# Fitting a minibinder to a DUF504 protein

A phenylalanine sits in a loop of our target, a DUF504 domain-containing protein from a Euryarchaeota archaeon. Its oily ring stands out in a site otherwise rich in arginines and lysines. Facing it is a helical minibinder of 94 residues.

The target sequence: MGPRNRSARYGFCAAKEKLPKDIGVGMVRTAREVLNGLRWRDPNQLEQAVVSYRDRTRPEGFRTIHGSEIVDLERRYFTTRTGRLPYYKIERIEVAGEVLFER

The starting binder: MIRKILEKQYRKVLKALDKLAKKYGKKLTPDKIEEFAEKYLFWYVEKGFITEEEFYDMMVEFEQAVDALPEPNVKSLVKVARNFWRRVLDYLLQ

Here is the predicted structure of the unmutated complex.
């Protein structure tokens, strides 16, 4: 019974991610899944990623993180030269102008 | 049973929240309370009570609730967090 009550009824499910639901086998993906997918592709596409990341210290509230800055993808965090960053703050991921993830 | 486990964890998180508020006092920030929430909410993913997708949605909702505060201070941040954890519990117990 409980799992069915986790639908989008209370805003615990975003209004809609509006992401393409059909992205191959990787249907509706978290930001972590998208980044790992890019890393394990042949060829590896992670360095081509352009990540929009929510950052309160910026006037616009966001900063851009390039995939070439990412040195590790952990379970809860991705690591850059500047620190470990939680995936949940990723707003958007693009590769070559294509949006692969968006909140 | 699962209800007792979830209620026990809820009480544990609220105790930890009170300790966080005591430790930081007026130095408690939106970033710090979001860090707290991320850490304690992930336990639910590890135990299989929520999916990773639900975890992200819940964290974003929490971040939005914090951002909506006209004056983020220890009182308002704790209140937002207590409301959030109540909602997580209620969601899982339905």
């Amino acid at each position: 019974m409980g799992p069915r009550n986790r639908s989008a009824r209370y805003g615990f499910c975003a209004a809609k991610e509006k992401l393409p639901k059909d992205i191959g086998v990787g249907m509706v993906r978290t930001a972590r899944e998208v980044l790992n997918g890019l890393r394990w592709r042949d060829p590896n596409q992670l360095e081509q990623a352009v990540v929009s990341y929510r950052d309160r210290t910026r006037p616009e509230g966001f900063r851009t993180i390039h995939g070439s800055e990412i040195v590790d993808l952990e379970r809860r965090y991705f690591t850059t030269r500047t620190g470990r960053l939680p995936y949940y703050k990723i707003e958007r991921i693009e590769v070559a102008g294509e949006v692969l993830f968006e909140r | 049973m699962i209800r007792k486990i979830l209620e026990k964890q809820y009480r544990k998180v609220l105790k930890a929240l009170d300790k966080l508020a005591k430790k930081y006092g007026k130095k408690l920030t939106p970033d710090k309370i979001e860090e707290f929430a991320e850490k304690y909410l992930f336990w639910y993913v590890e135990k299989g009570f929520i999916t990773e997708e639900e975890f992200y949605d819940m964290m974003v909702e929490f971040e939005q609730a914090v951002d909506a505060l006209p004056e983020p201070n220890v009182k308002s941040l704790v209140k937002v967090a207590r409301n959030f954890w109540r909602r997580v519990l209620d969601y899982l117990l339905q």

Each variant is built from the best design so far, the incumbent, and compared with it. All structures and binding outcomes here are computed rather than measured, so they may be mistaken.

In the starting model, binder helices 3 and 4 gather around that phenylalanine, F12. Helices 2 and 3 meet the target's helical Y88 and offer acidic side chains to its R54, R56 and K89.

## Around the target's F12 and Y88

The first variant combines D31→Y in helix 2 with E61→L in helix 3. Of the two designs, the incumbent is the better predicted binder, and it stays.

Tyrosine at 31 still rests against the target's R56 but cannot replace the aspartate's salt bridge. Leucine at 61 keeps touching the target's F12 but gives up a hydrogen bond to its backbone. Either loss could be responsible, and a new salt bridge from binder E52 to target R75 apparently does not compensate.

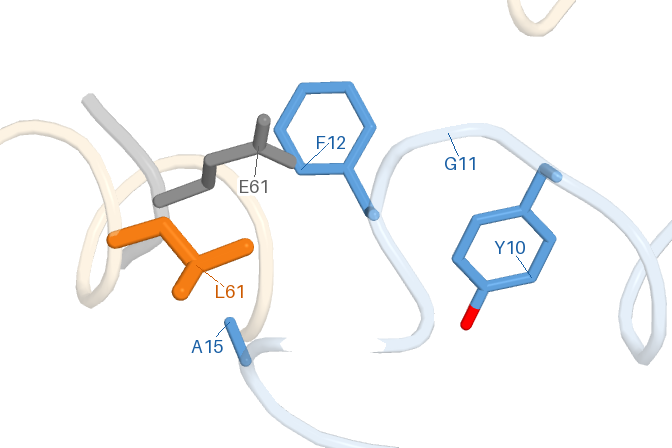
The E61→L edit beside target G11 and F12, with the old side chain gray, the new one orange and target residues blue. Dashes in these pictures mark polar contacts in a single prediction; a bond that most other predictions lack is treated as absent in the text.

Next comes Y56→D, in helix 3. This variant's predicted binding is far stronger than the incumbent's, so it takes over.

The tyrosine lies against the target's T30, Y87 and Y88, whereas the much smaller aspartate touches only Y88. The binder shifts, and its E38 loses a salt bridge to target R76. These contacts alone do not explain the gain. Removing a bulky ring may let the helix settle more comfortably, and a negative charge plausibly suits such a basic surface.

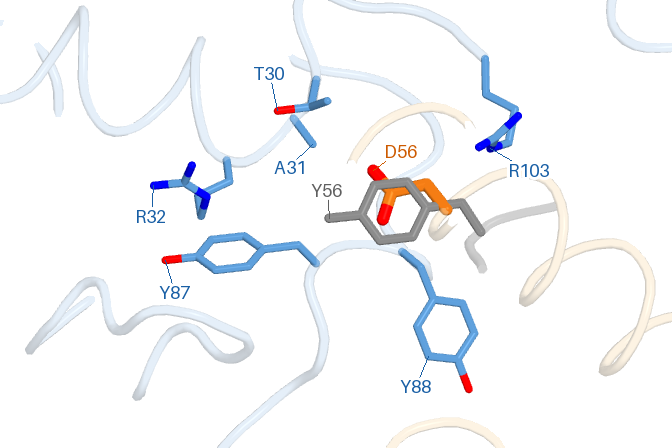
The Y56→D edit among target T30, R32, Y87, Y88 and R103.

## Facing the arginines

Given E34→D in helix 2, the binder is expected to bind the target worse, so the glutamate stays.

E34 forms salt bridges with the target's R56 and K89, while aspartate holds only R56. The charge is the same, but the side chain is one methylene shorter. That points to reach as the thing this position needs.

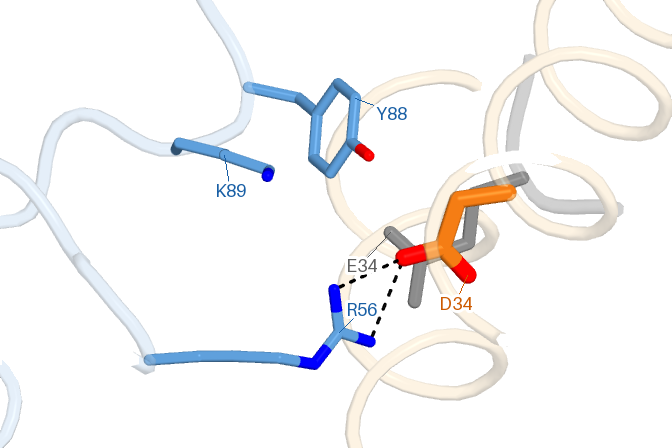
The E34→D edit with target R56, Y88 and K89.

With D31→L in helix 2 and D57→E in helix 3, the binder is predicted to engage the target less readily. Neither edit is kept.

In the incumbent, D31 pairs with target R56 and D57 with target R103. Neither replacement finds a lasting partner, and the binder moves, bringing its Y91 against target F12. Leucine has no charge to offer, and glutamate may put its charge in an awkward place. How the blame divides is unknown.

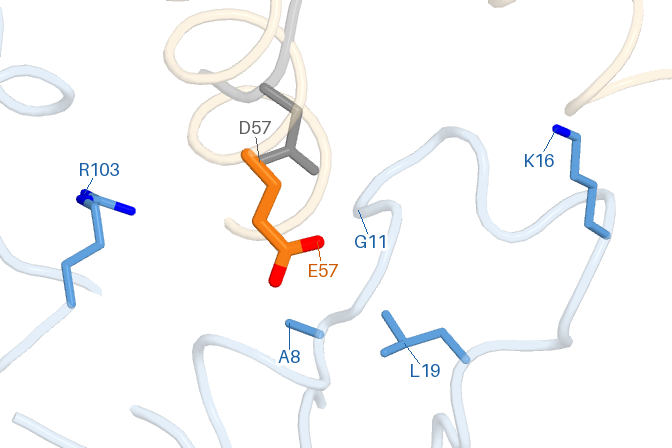
The D57→E edit with target K16, L19 and R103.

## Along helix 3

The edit Q64→K puts a positive charge on helix 3. Between this variant and the incumbent, neither is the clearly better predicted binder, so glutamine remains.

Neither side chain keeps up a contact with the target, which probably explains the tolerance. The binder does shift, and its Y91 meets target Y10, to no evident advantage.

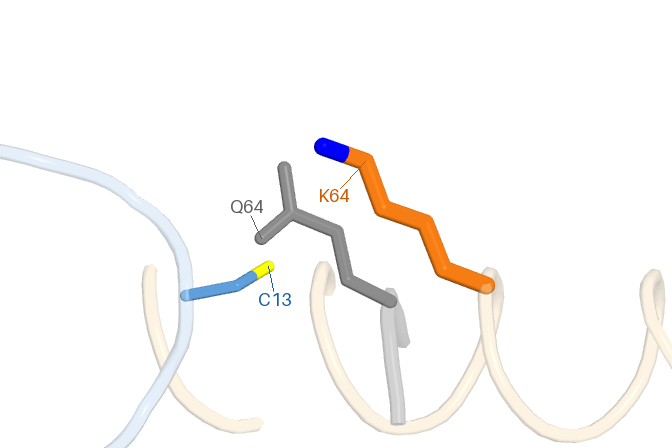
The Q64→K edit with target C13.

One position back is E63→I. Here the computed binding is weaker than the incumbent's, and the edit is dropped.

The glutamate forms a salt bridge with R54, on a target strand. Isoleucine instead leans on R54 and Y88, while binder E38 gains a hydrogen bond to that same tyrosine. Nonpolar contact seems a poor trade for charge pairing at this spot.

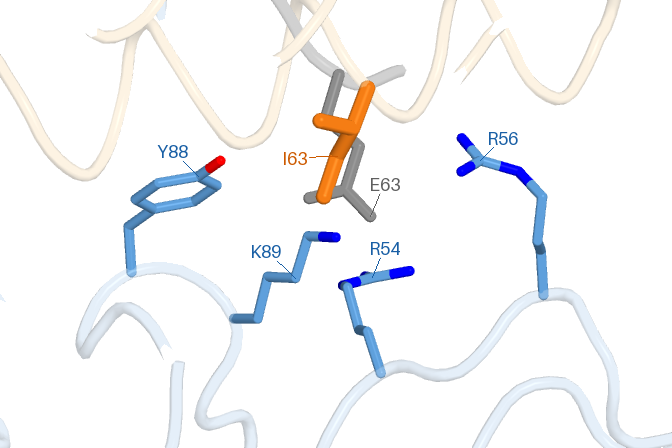
The E63→I edit facing target R54, R56, Y88 and K89.

If the binder receives E61→M, it is predicted to bind much as it did. The incumbent stays.

Both side chains lie against the target's G11 and F12, and in this incumbent the glutamate lacks its earlier backbone hydrogen bond. Methionine is similarly long and flexible, so it may supply the same surface. The charge appears dispensable in this setting.

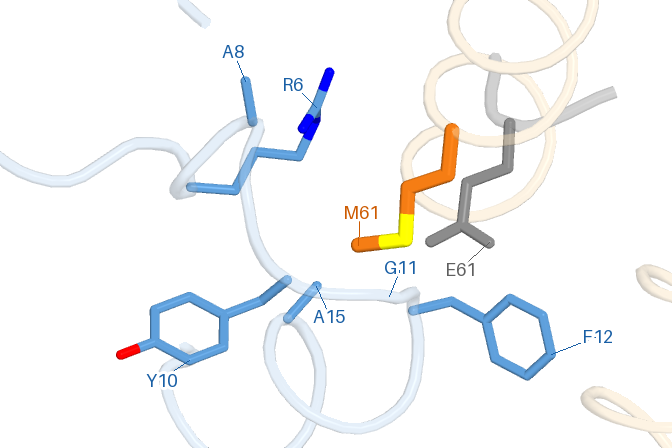
The E61→M edit beside target Y10, G11 and F12.

## Against the ring of Y88

Carrying K39→Y in helix 2 and M59→F in helix 3, the binder is expected to bind far less readily. Both edits are discarded.

In the incumbent, K39 only grazes target R76, while M59 rests on target Y88. The variant cannot be placed reliably on the target, so there are no new contacts to read. A rigid ring may not fit where a pliable methionine does, though the edit at 39 could also contribute.

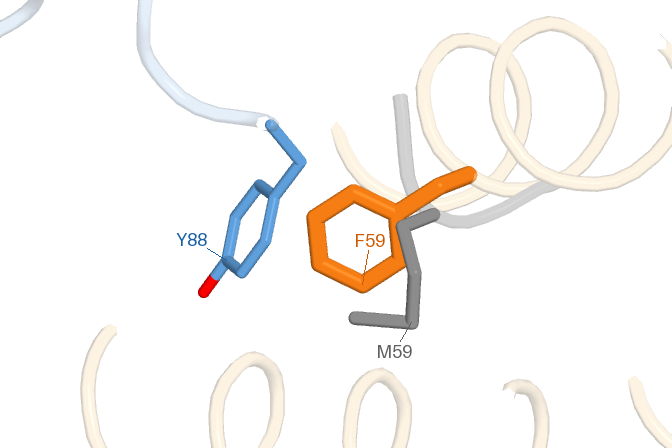
The M59→F edit with target Y88.

Another variant pairs M59→W with N83→Y in helix 4. Of the two designs, the incumbent is by far the better predicted binder and keeps its place.

Again the model settles on no trustworthy arrangement. Binder N83 has no regular partner on the target, so suspicion falls on the large tryptophan replacing methionine against target Y88. That remains an inference, because neither edit is tested alone.

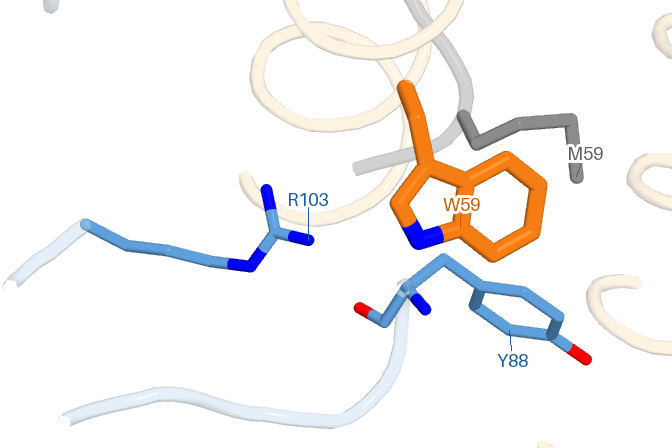
The M59→W edit with target Y88 and R103.

## The target's loops and strands

Now consider E53→L in helix 3, together with E71→D in a binder loop. This variant's modelled binding is stronger than the incumbent's, and both edits carry forward.

E53 makes a salt bridge with target K18 and touches V28. Leucine gives up the bridge and, as the binder shifts, nestles against the target's V28 and T30, whose methyl groups suit a nonpolar neighbor. Position 71 has no stable target contact before or after. Leucine is thus the likelier contributor, though the pair is never separated.

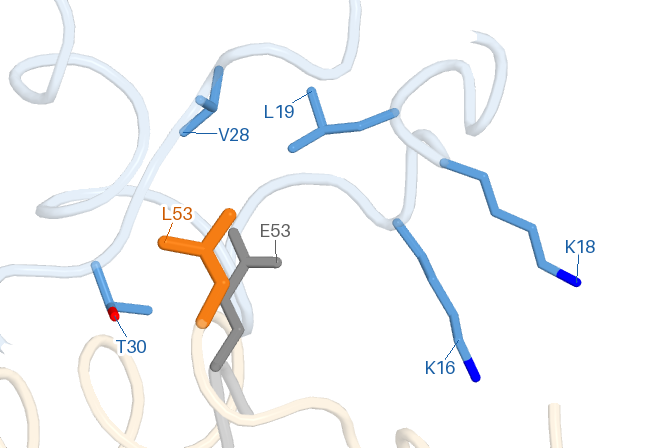
The E53→L edit with target K18, V28 and T30.

Give the binder E38→N in helix 2 and D67→N in helix 3, and it is predicted to bind better. This variant becomes the incumbent.

E38 touches and hydrogen-bonds to target Y77, while N38 hydrogen-bonds to both R76 and Y77. At 67, a salt bridge to target R56 becomes a hydrogen bond. Target Y88 also gains a hydrogen bond with binder E34 and contact with binder E63. Amides can both donate and accept hydrogen bonds, and removing these charges may ease repulsion among the binder's crowded acids. The credit belongs to the edits jointly.

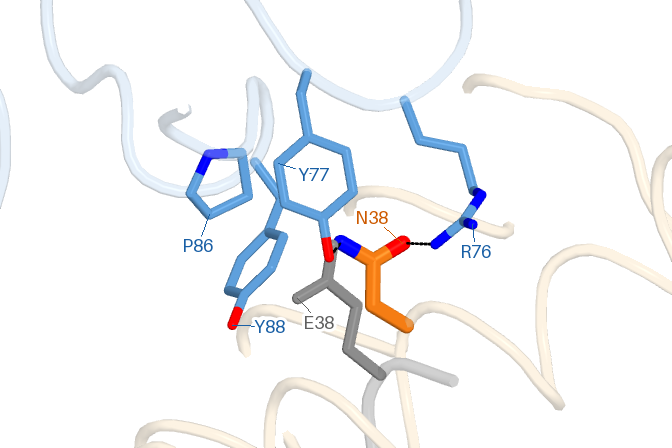
The E38→N edit with target R76, Y77, P86 and Y88.

Edited with F42→V in helix 2 and E63→K in helix 3, the binder is predicted to bind far less readily. The incumbent stands.

F42 lies along the target's R75 and R76, and E63 now forms salt bridges with its R54 and K89 while touching Y88. No dependable placement emerges for the variant. Lysine would face like charges, and valine would offer the arginines much less surface than a ring, so either edit could do harm.

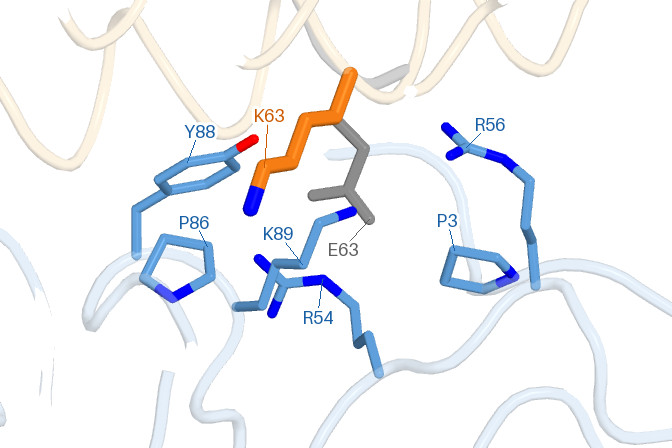
The E63→K edit, laid onto the earlier design's pose, with target R54, R56, Y88 and K89.

## Helices 3 and 4 at the N-terminal loop

The next variant joins M59→T to Y91→V in helix 4. Of the two designs, the incumbent is the better predicted binder, and neither edit survives.

Threonine still touches target Y88, but valine meets target Y10 where the tyrosine covered F12 and K18. The binder shifts, bringing its K39 and F55 onto target R76. Its N38 trades the hydrogen bond to target Y77 for contact with Y88, and its R87 leaves target F12. Poorer cover for F12 is one plausible cost, and the shorter side chain at 59 is another.

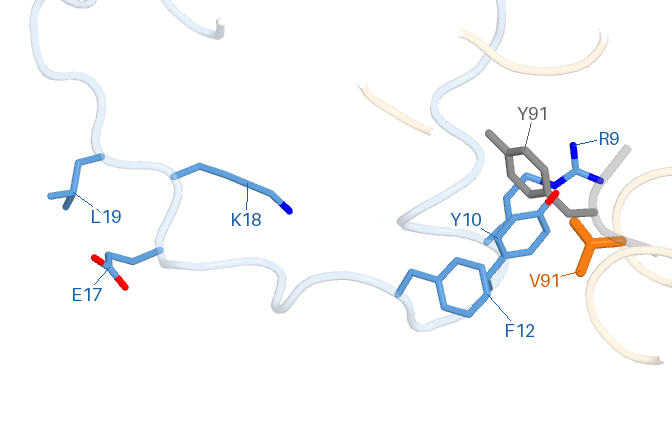
The Y91→V edit with target Y10, F12 and K18.

Q64→K returns, this time on the current incumbent. Its predicted binding is about level with that design's, and it is not adopted.

By now Q64 touches target R6 and hydrogen-bonds to its backbone. Lysine keeps neither interaction, the binder moves, and its E61 loses the hydrogen bond it had regained to the backbone of target F12. These loop contacts apparently add little.

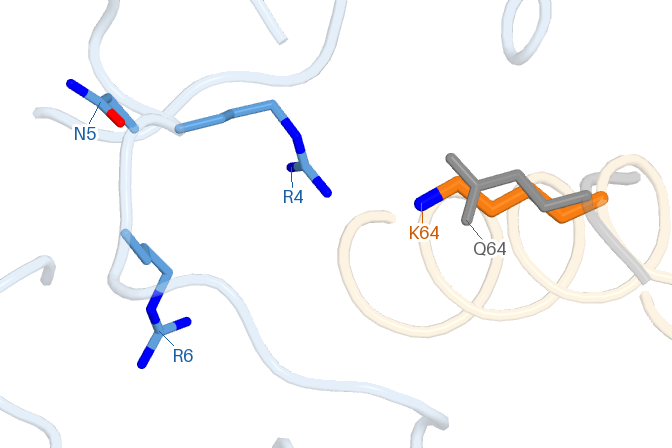
The Q64→K edit with target R4, N5 and R6.

If Q64→K comes with Q94→S, at the binder's C-terminus, binding is expected to be about the same. Both glutamines stay.

The contacts with target R6 vanish again, and serine loses Q94's contact and backbone hydrogen bond with target K16. The binder shifts, and its N38 settles against target R76. Hydrogen bonds at an interface's edge compete with water, which may be why these cost so little to lose.

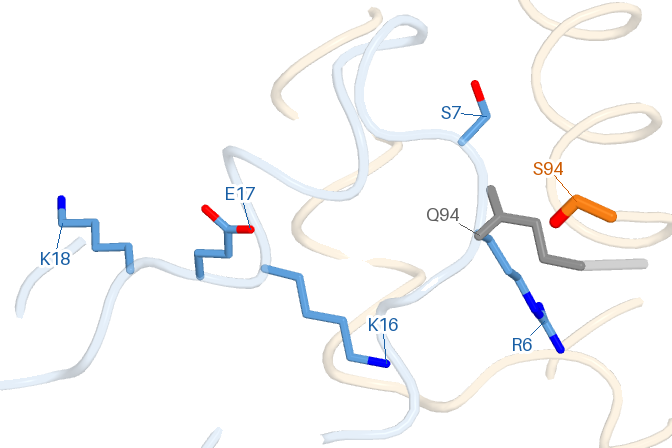
The Q94→S edit with target K16, E17 and K18.

## The acids opposite R32 and R54

With E52→N and E63→D, both in helix 3, the binder is expected to take hold less readily. The incumbent remains.

E52 pairs with the target's R32 and R75, despite sitting near its like-charged E33. Asparagine escapes that repulsion but loses the salt bridges and merely brushes target T30. Aspartate at 63 keeps target R54 and Y88 but swaps K89 for R56.

As the binder shifts, its D31 picks up target K89, its N38 meets target R76, and its D56 replaces D57 as the partner of target R103. The rearranged network seems not to repay the losses, though neither edit can be singled out.

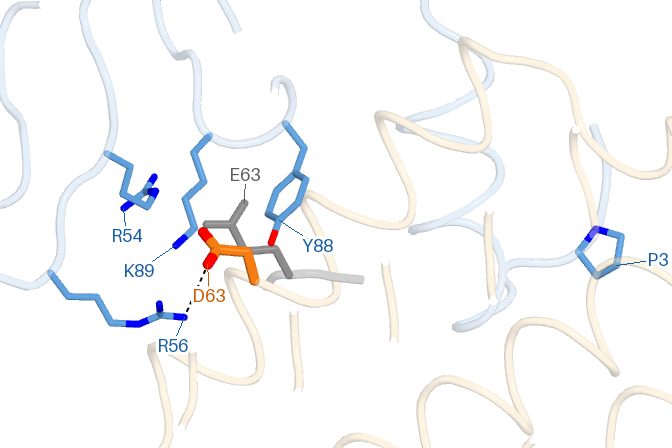
The E63→D edit with target R54, R56, Y88 and K89.

## The whole interface

The best design overall carries Y56→D, E53→L, E71→D, E38→N and D67→N. It is predicted to bind far better than the start, and its interface is modelled with confidence.

Its sequence: MIRKILEKQYRKVLKALDKLAKKYGKKLTPDKIEEFANKYLFWYVEKGFITELEFDDMMVEFEQAVNALPDPNVKSLVKVARNFWRRVLDYLLQ

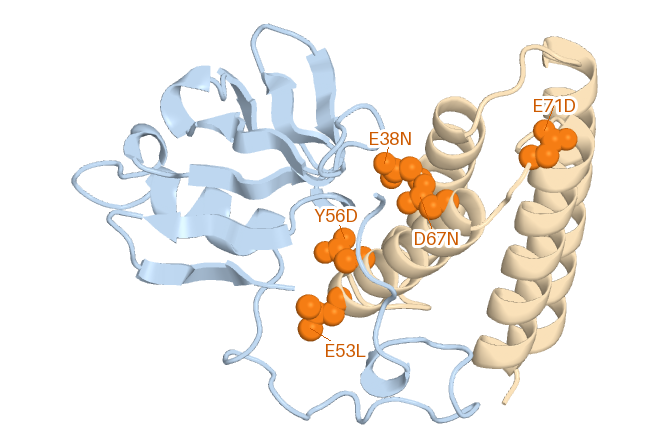
The final complex, with the target pale blue, the binder pale orange and side chains that differ from the start as orange spheres.

The predictions favor a binder whose acids are placed to meet this target's basic residues. Glutamate at 34 reaches target R56 and K89, and glutamate at 63 reaches target R54 and K89; single edits support both choices. Paired edits suggest also keeping D31, E52 and D57. Acid is not needed everywhere, since asparagines at 38 and 67 do well together, and the favored design has leucine at 53 against target V28 and T30.

Next to target Y88, the clearest preference is for a small aspartate over tyrosine at binder position 56, and flexible methionine appears to suit 59. The binder also keeps F42 along target R75 and R76, and surrounds target F12 with M58, E61, F84, R87 and Y91. Positions 61, 64 and 94 show some latitude.

The predictions argue against shortening the acid at 34 or removing the negative charge at 63. Less certainly, because those edits come in pairs, they also discourage uncharged side chains at 31 and 52, aromatic rings or threonine at 59, and shrinking the aromatics at 42 and 91.